Researcher: The target is a helix-turn-helix transcriptional regulator from Hymenobacter: MSEPTPPTLAAQFAQRLLERDAPPPPPSQELEAVLDRIQAWLLPPGGTRDTRTHRRQARMLVALMQHPERSTEQLTAASGLEWRAGSRMSLVLFERGLTHRERRGRYFYHRLTRAAEDALLLVVAG

The starting nanobody, numbered sequentially along its chain, is: EVQLVESGGGVVQPGGSLRLSCAASGFTLSDYYMYWYRQAAGIERELIARISKDGSPAYVDSVKGRFTISRDNSENTMYLQMNSLRAEDTGLYYCAKFDFNGAGEKLAKIWGQGTLVTVSS

Predicted structure:
Amino acid sequence: MSEPTPPTLAAQFAQRLLERDAPPPPPSQELEAVLDRIQAWLLPPGGTRDTRTHRRQARMLVALMQHPERSTEQLTAASGLEWRAGSRMSLVLFERGLTHRERRGRYFYHRLTRAAEDALLLVVAG
Amino acid sequence: EVQLVESGGGVVQPGGSLRLSCAASGFTLSDYYMYWYRQAAGIERELIARISKDGSPAYVDSVKGRFTISRDNSENTMYLQMNSLRAEDTGLYYCAKFDFNGAGEKLAKIWGQGTLVTVSS
Repeated sequence: MSEPTPPTLAAQFAQRLLERDAPPPPPSQELEAVLDRIQAWLLPPGGTRDTRTHRRQARMLVALMQHPERSTEQLTAASGLEWRAGSRMSLVLFERGLTHRERRGRYFYHRLTRAAEDALLLVVAG
Repeated sequence: EVQLVESGGGVVQPGGSLRLSCAASGFTLSDYYMYWYRQAAGIERELIARISKDGSPAYVDSVKGRFTISRDNSENTMYLQMNSLRAEDTGLYYCAKFDFNGAGEKLAKIWGQGTLVTVSS
């Protein structure tokens, strides 16, 4: 009843290597393990917070690791939230300093901040 | 007040070793992901290593196998053991804390002042 896990960056890379040389890939990072690490990173120390909220933020951040720019609709879809909640959550990412947002016509587009890129690079590696 | 102070830099020959320290005050170091960066002249700071809250290390490829990040929670100090040093490792080394100011707060980056490592032939 679970859907297939989308490929991680490591899994995508491993697939490319298999198509060329067939060396053993580095250990695969499953999406759920990456989400666990990001979620843990997002939690403040000593606090008790709704971890489901941080998981949804982590899903949006993963979407921005997979492509450098995402619309609010794309982030909403990645999080599994409905439009109003997804729009609010994308603003939370901005307010937390994790994303920049830019208006283009009627829509907002989002990118990771440099600070978020720096911090997350070795968080996702494990 | 949150503060990071790096030390342990110096001049060494290629192939030599140094251990850098990052003394933290104003927070418990093991509550956060902590990072080492370095900066060579004329280049942007580059991330080289991090240690997670549970002590798990990670490294970029250029230092993997040569550098070891660790910490001593009783001294609230993080370390970077650098072995097999090369000329290209020369630079100013910084520790950094990336943190959210309280629950749900904005991401903040806190740096130390840096400690200079010179690898000269």

Modeller: All structures and binding outcomes here are computed predictions, not measurements.

Researcher: What does Y35V/K109V do? In the binder, Y35 in CDR1 touches target A119 and hydrogen-bonds to its backbone, while K109 in CDR3 forms a salt bridge with target D118.

Modeller: Predicted binding is essentially unchanged, so the start remains the reference. V35 meets target L122, V109 grazes target A115, and binder E105 gains a backbone hydrogen bond to target R96. Such shifts may offset the lost polar contacts.

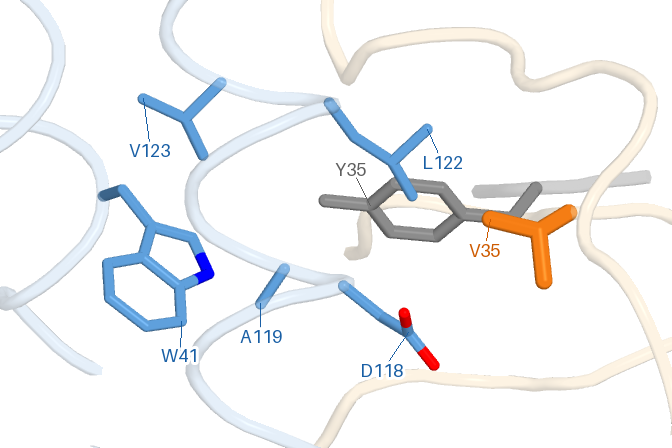
Y35V near target A119 and L122, with the old side chain gray, the new one orange and target residues blue. Dashes in these pictures mark polar contacts in a single prediction; only those that persist from model to model count as bonds in the text.

Researcher: And A58W/F100M? A58 in CDR2 touches target L122, and F100 in CDR3 nestles among target W41, L42, R96 and L98.

Modeller: This candidate is predicted to bind worse. Its placement is uncertain, but tryptophan may crowd its site, or methionine may replace the ring poorly.

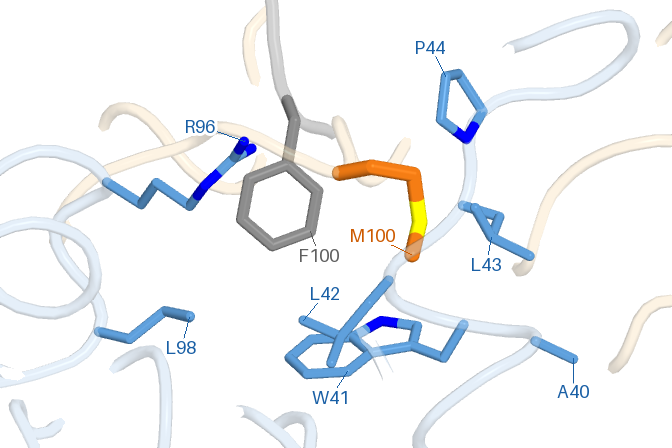
F100M among target W41, L42, R96 and L98.

Researcher: D31V/K106E changes D31, against target P45, and K106, against target R96 and G97. What follows?

Modeller: The pair is expected to reduce affinity. No reliable geometry emerges, though glutamate might be unwelcome near the target's acidic E95.

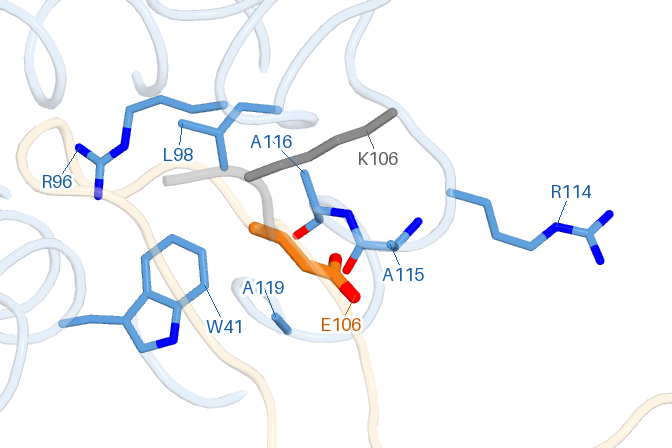
K106E overlaid on the reference pose, near target R96 and L98.

Researcher: What about Y33H/A103N? Y33 lies against target W41 and V123, and A103 against target P44.

Modeller: Predicted binding is reduced, with the new contacts unresolved. Both substitutions bring more polar groups to nonpolar surfaces, a plausible cost.

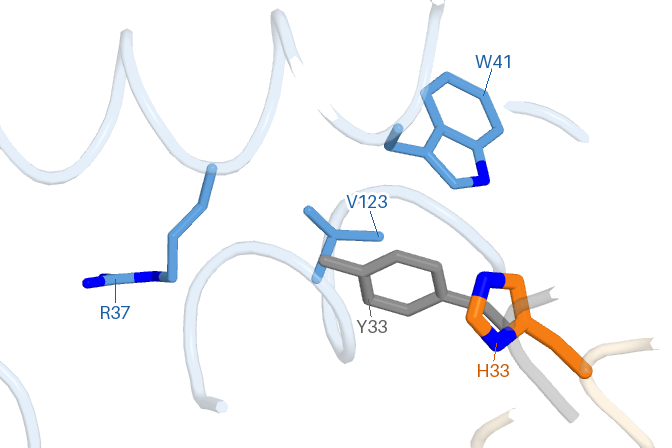
Y33H beside target W41 and V123.

Researcher: F100W/E105Q enlarges the ring beside target W41 and neutralizes E105, which only brushes target R96. How does it fare?

Modeller: It is predicted to destabilize the complex. The arrangement is unclear, but alongside the methionine candidate, this suggests position 100 suits phenylalanine's shape.

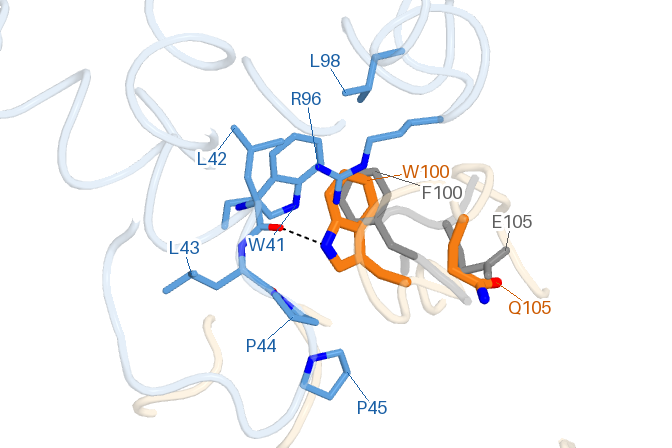
F100W/E105Q with target W41, P44 and R96.

Researcher: And E105Y/L107K? Besides that light E105 contact, it alters L107, which touches target W41, A115 and A116 and shares a backbone hydrogen bond with target R96.

Modeller: Affinity is expected to fall. There is no dependable structure, but burying lysine's charge in leucine's nonpolar site could be costly.

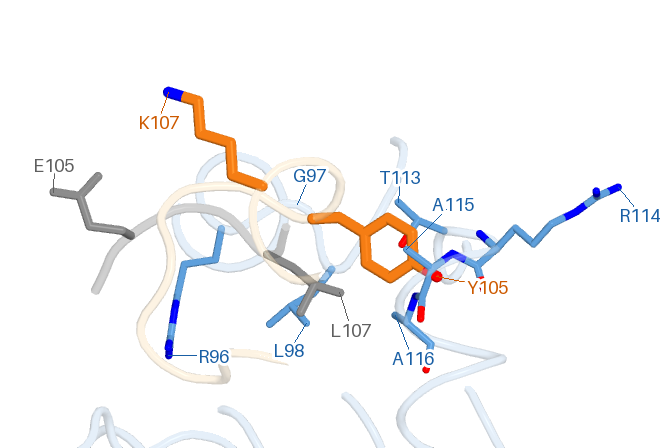
E105Y/L107K overlaid on the reference pose, near target R96, A115 and A116.

Researcher: Y33P/Y35F replaces the CDR1 tyrosines contacting target W41, V123 and A119. What happens?

Modeller: The candidate is predicted to bind worse and cannot be placed reliably. Proline may distort the backbone. Losing the Y35 hydroxyl seems a less likely cause, since the valine candidate also lacks it.

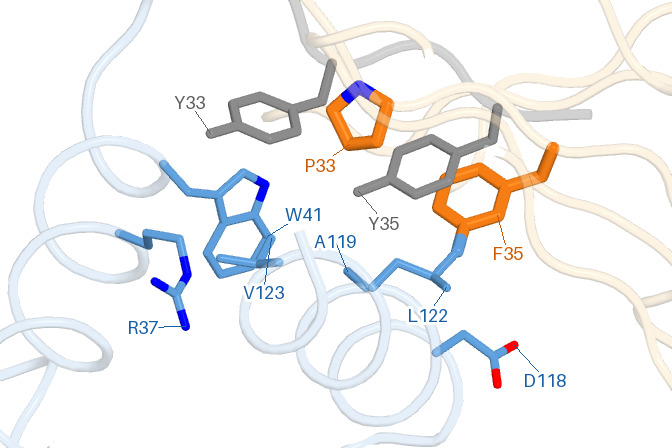
Y33P/Y35F facing target W41, A119 and V123.

Researcher: What of R50S/F98H? R50 in CDR2 touches target L122 and hydrogen-bonds to its backbone; F98 in CDR3 rests on target D118 and A119.

Modeller: These are predicted to destabilize the complex, leaving its geometry uncertain. Serine probably lacks arginine's reach, and histidine may be too polar for this helix face.

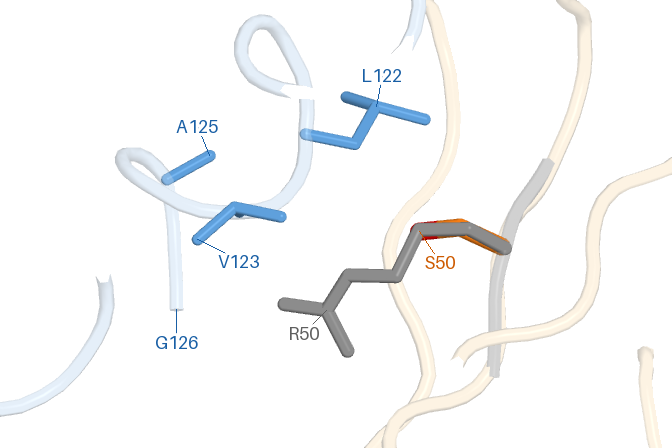
R50S overlaid on the reference pose, near target L122 and V123.

Researcher: Y32I/F98K changes that same phenylalanine, plus Y32, which leans on target P45. The result?

Modeller: Predicted binding is reduced, and no trustworthy contacts emerge. Although target D118 is acidic, position 98 may need nonpolar packing more than an opposite charge.

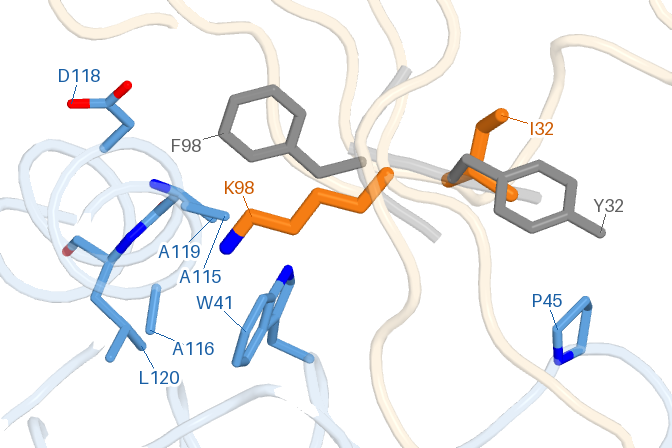
Y32I/F98K overlaid on the reference pose, with target P45, D118 and A119.

Researcher: And F98W/G104V, enlarging both the ring over target A119 and a glycine that skims target R96?

Modeller: That is expected to reduce affinity. The pose is unsettled; tryptophan could be too bulky, or valine could restrict the CDR3 loop.

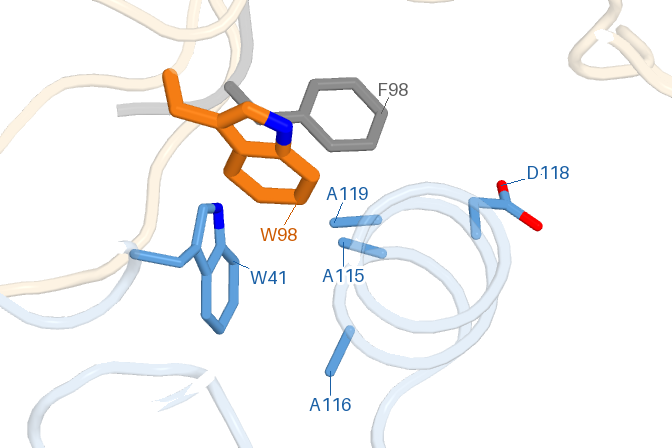
F98W beside target A115, D118 and A119.

Researcher: What about K53R/A108E? K53 in CDR2 hydrogen-bonds to the backbone of target A40 and L43, while A108 in CDR3 has no lasting contact.

Modeller: Predicted binding is improved, and this becomes the reference. R53 keeps those bonds and adds one to the backbone of target W41, although binder Y32 loses target P45. Arginine's broad array of donors probably suits the carbonyls at this helix end. E108 makes no steady contact, but its contribution cannot be separated.

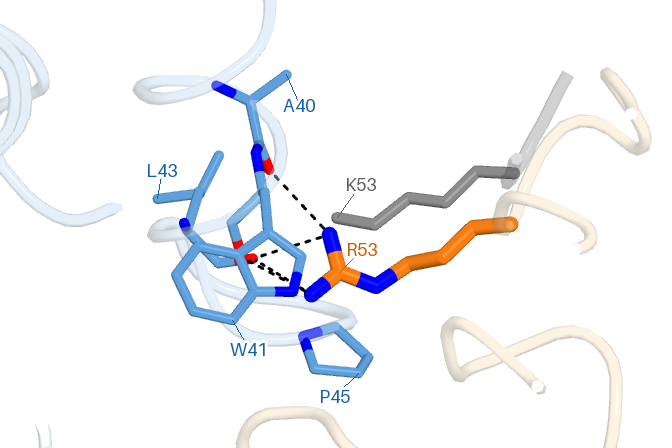
K53R with target A40, W41 and L43.

Researcher: F98Y/N101S adds a hydroxyl to the ring on target D118 and A119, and changes N101, which lacks a stable contact. How does it compare?

Modeller: It is predicted to stabilize the complex, so both substitutions carry forward. Y98 retains the packing, touches target A115 and hydrogen-bonds to its backbone, while binder V60 reaches target L122. These additions may explain the gain, as S101 remains unengaged.

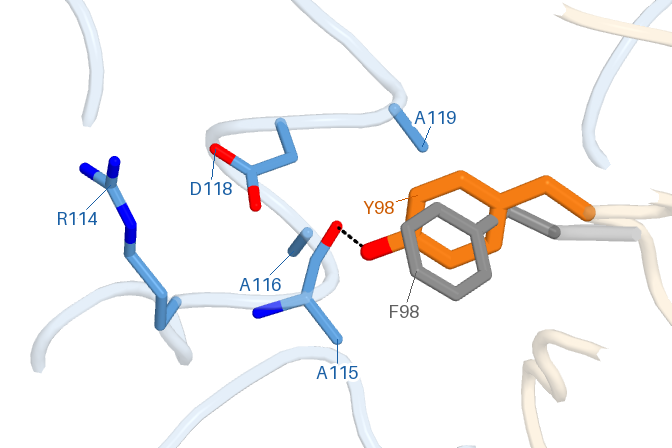
F98Y with target A115, D118 and A119.

Researcher: And R53W/G102I? R53 bonds to the backbone of target A40, W41 and L43, and G102 grazes target P44 and R96.

Modeller: This is predicted to bind far worse, with no clear placement. Tryptophan probably cannot reproduce arginine's hydrogen bonds, and isoleucine may strain the loop.

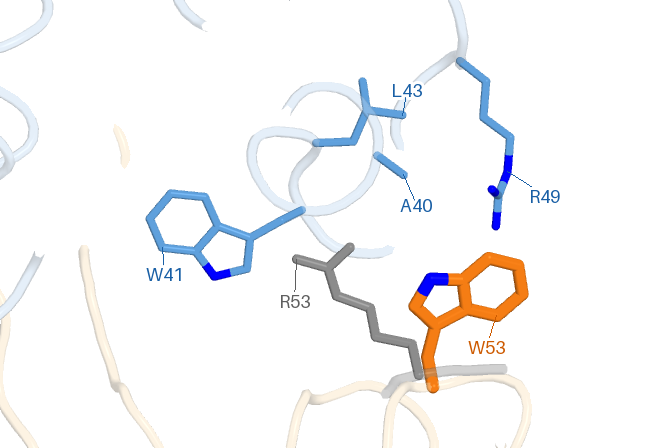
R53W overlaid on the reference pose, near target A40, W41 and L43.

Researcher: Y98L/A103W replaces the tyrosine on target A115, D118 and A119, and an alanine now just brushing target P44. What is predicted?

Modeller: It is expected to enhance affinity and becomes the reference. Binder L98 touches target D118 and A119, while W103 finds no steady partner. Binder L47 gains target D118 and L107 gains target A116, but the hydrogen bonds from positions 35 and 98 disappear, as does the V60 contact. The smaller leucine may let its neighbours settle closer, though the contacts do not fully explain the gain.

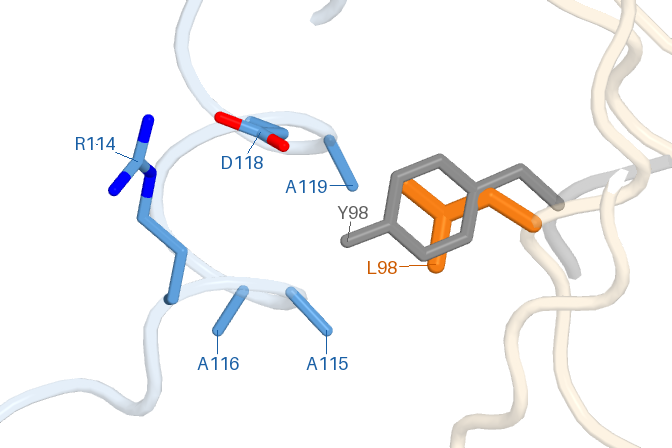
Y98L beside target A115, D118 and A119.

Researcher: What about R53W/D99L, changing the backbone-binding arginine and D99, which scarcely reaches target W41?

Modeller: Predicted binding is greatly reduced. The structure is unresolved, but a similar loss with a different partner substitution points toward R53W.

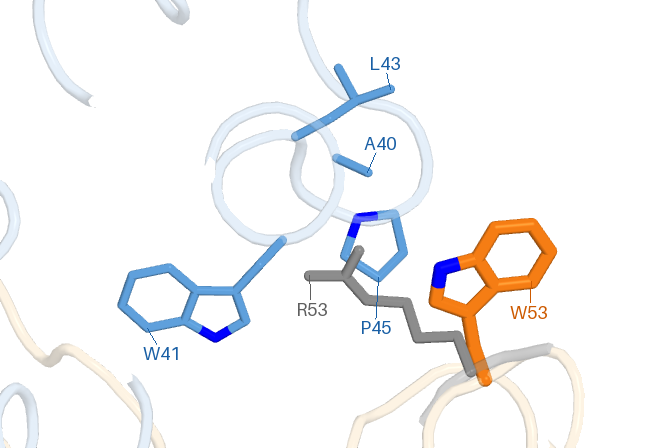
R53W overlaid on the reference pose, with target A40, L43 and P45.

Researcher: Y32D/R53M alters that arginine and Y32, which touches target P45 again in this reference. What happens?

Modeller: It is predicted to destabilize the complex severely. Neither new residue holds a contact, and binder L107 loses target L98, although binder R45 gains a backbone hydrogen bond to target R114. Methionine offers length without donors, suggesting that reach alone is insufficient.

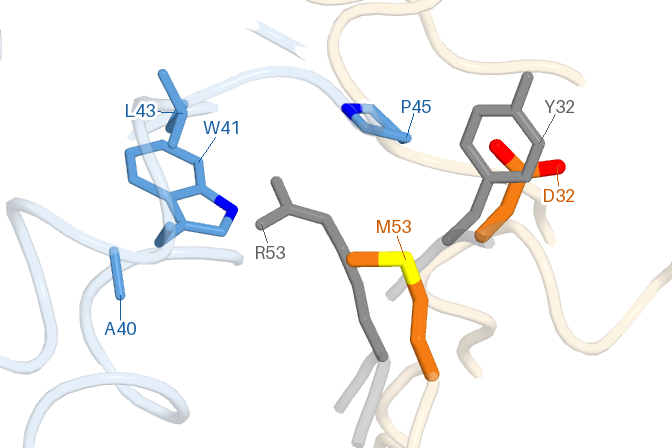
Y32D/R53M near target A40, W41, L43 and P45.

Researcher: And R50T/R53Y, replacing the arginines that grip the target backbone at L122 and around W41?

Modeller: Affinity is expected to drop sharply. No convincing pose emerges, but both CDR2 anchors are probably lost.

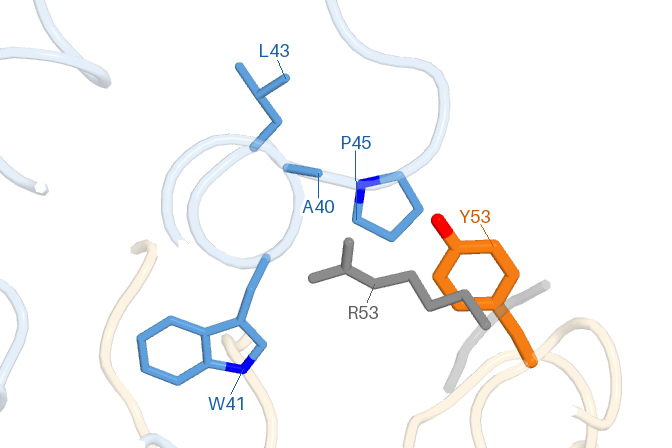
R53Y beside target A40, W41 and L43.

Researcher: Y33N/Y35N shortens the side chains resting on target W41 and A119. How does that fare?

Modeller: It is predicted to bind worse. N33 only grazes target W41, and N35 has no consistent contact. Asparagine seems too small and polar to preserve the packing.

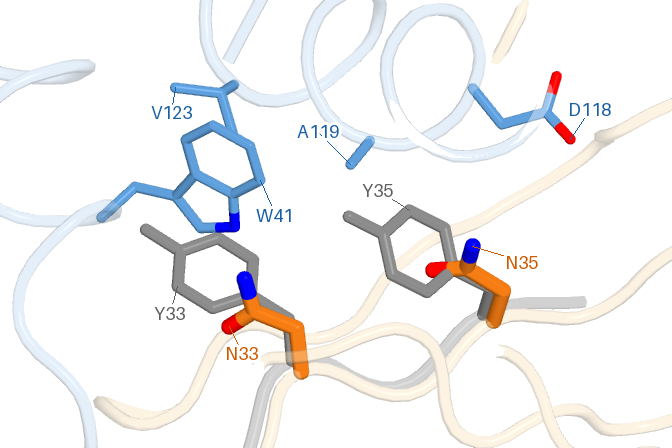
Y33N/Y35N facing target W41 and A119.

Researcher: Which design is best overall?

Modeller: The one carrying K53R/F98L/N101S/A103W/A108E, which is predicted to bind far better than the start, with moderate confidence in its interface: EVQLVESGGGVVQPGGSLRLSCAASGFTLSDYYMYWYRQAAGIERELIARISRDGSPAYVDSVKGRFTISRDNSENTMYLQMNSLRAEDTGLYYCAKLDFSGWGEKLEKIWGQGTLVTVSS

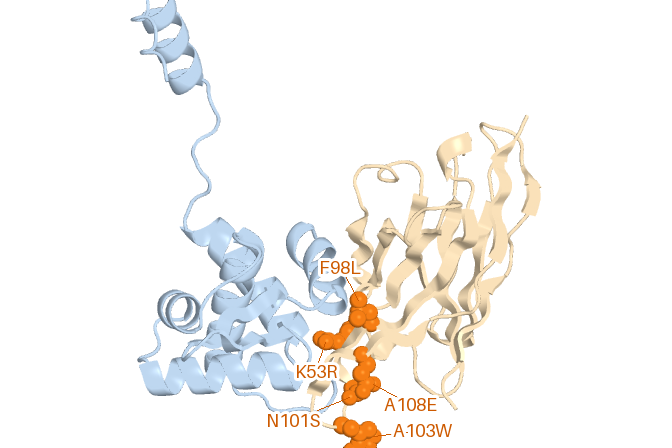
The final complex, with the target pale blue, the binder pale orange and side chains differing from the start as orange spheres.

Researcher: What does this target want from a binder?

Modeller: The predictions favor arginines at binder positions 53 and 50, donating hydrogen bonds to the target backbone around W41 and at L122. They favor aromatic or aliphatic cover for target W41, supplied by Y33, F100 and L107, and a medium-sized hydrophobic residue at binder 98, with leucine in the best combination. In the framework, L47 touches target L122 and Y37 hydrogen-bonds to target D118. Binder E44 and K109 pair with target R114 and D118, although the K109 bridge appears replaceable.

The predictions most strongly disfavor aromatic or nonpolar replacements at binder 53. Candidates with lysine at 98 or 107, histidine or tryptophan at 98, or changes to Y33 or F100 are also predicted to bind worse. Because the substitutions come in pairs, each single-position preference remains an inference.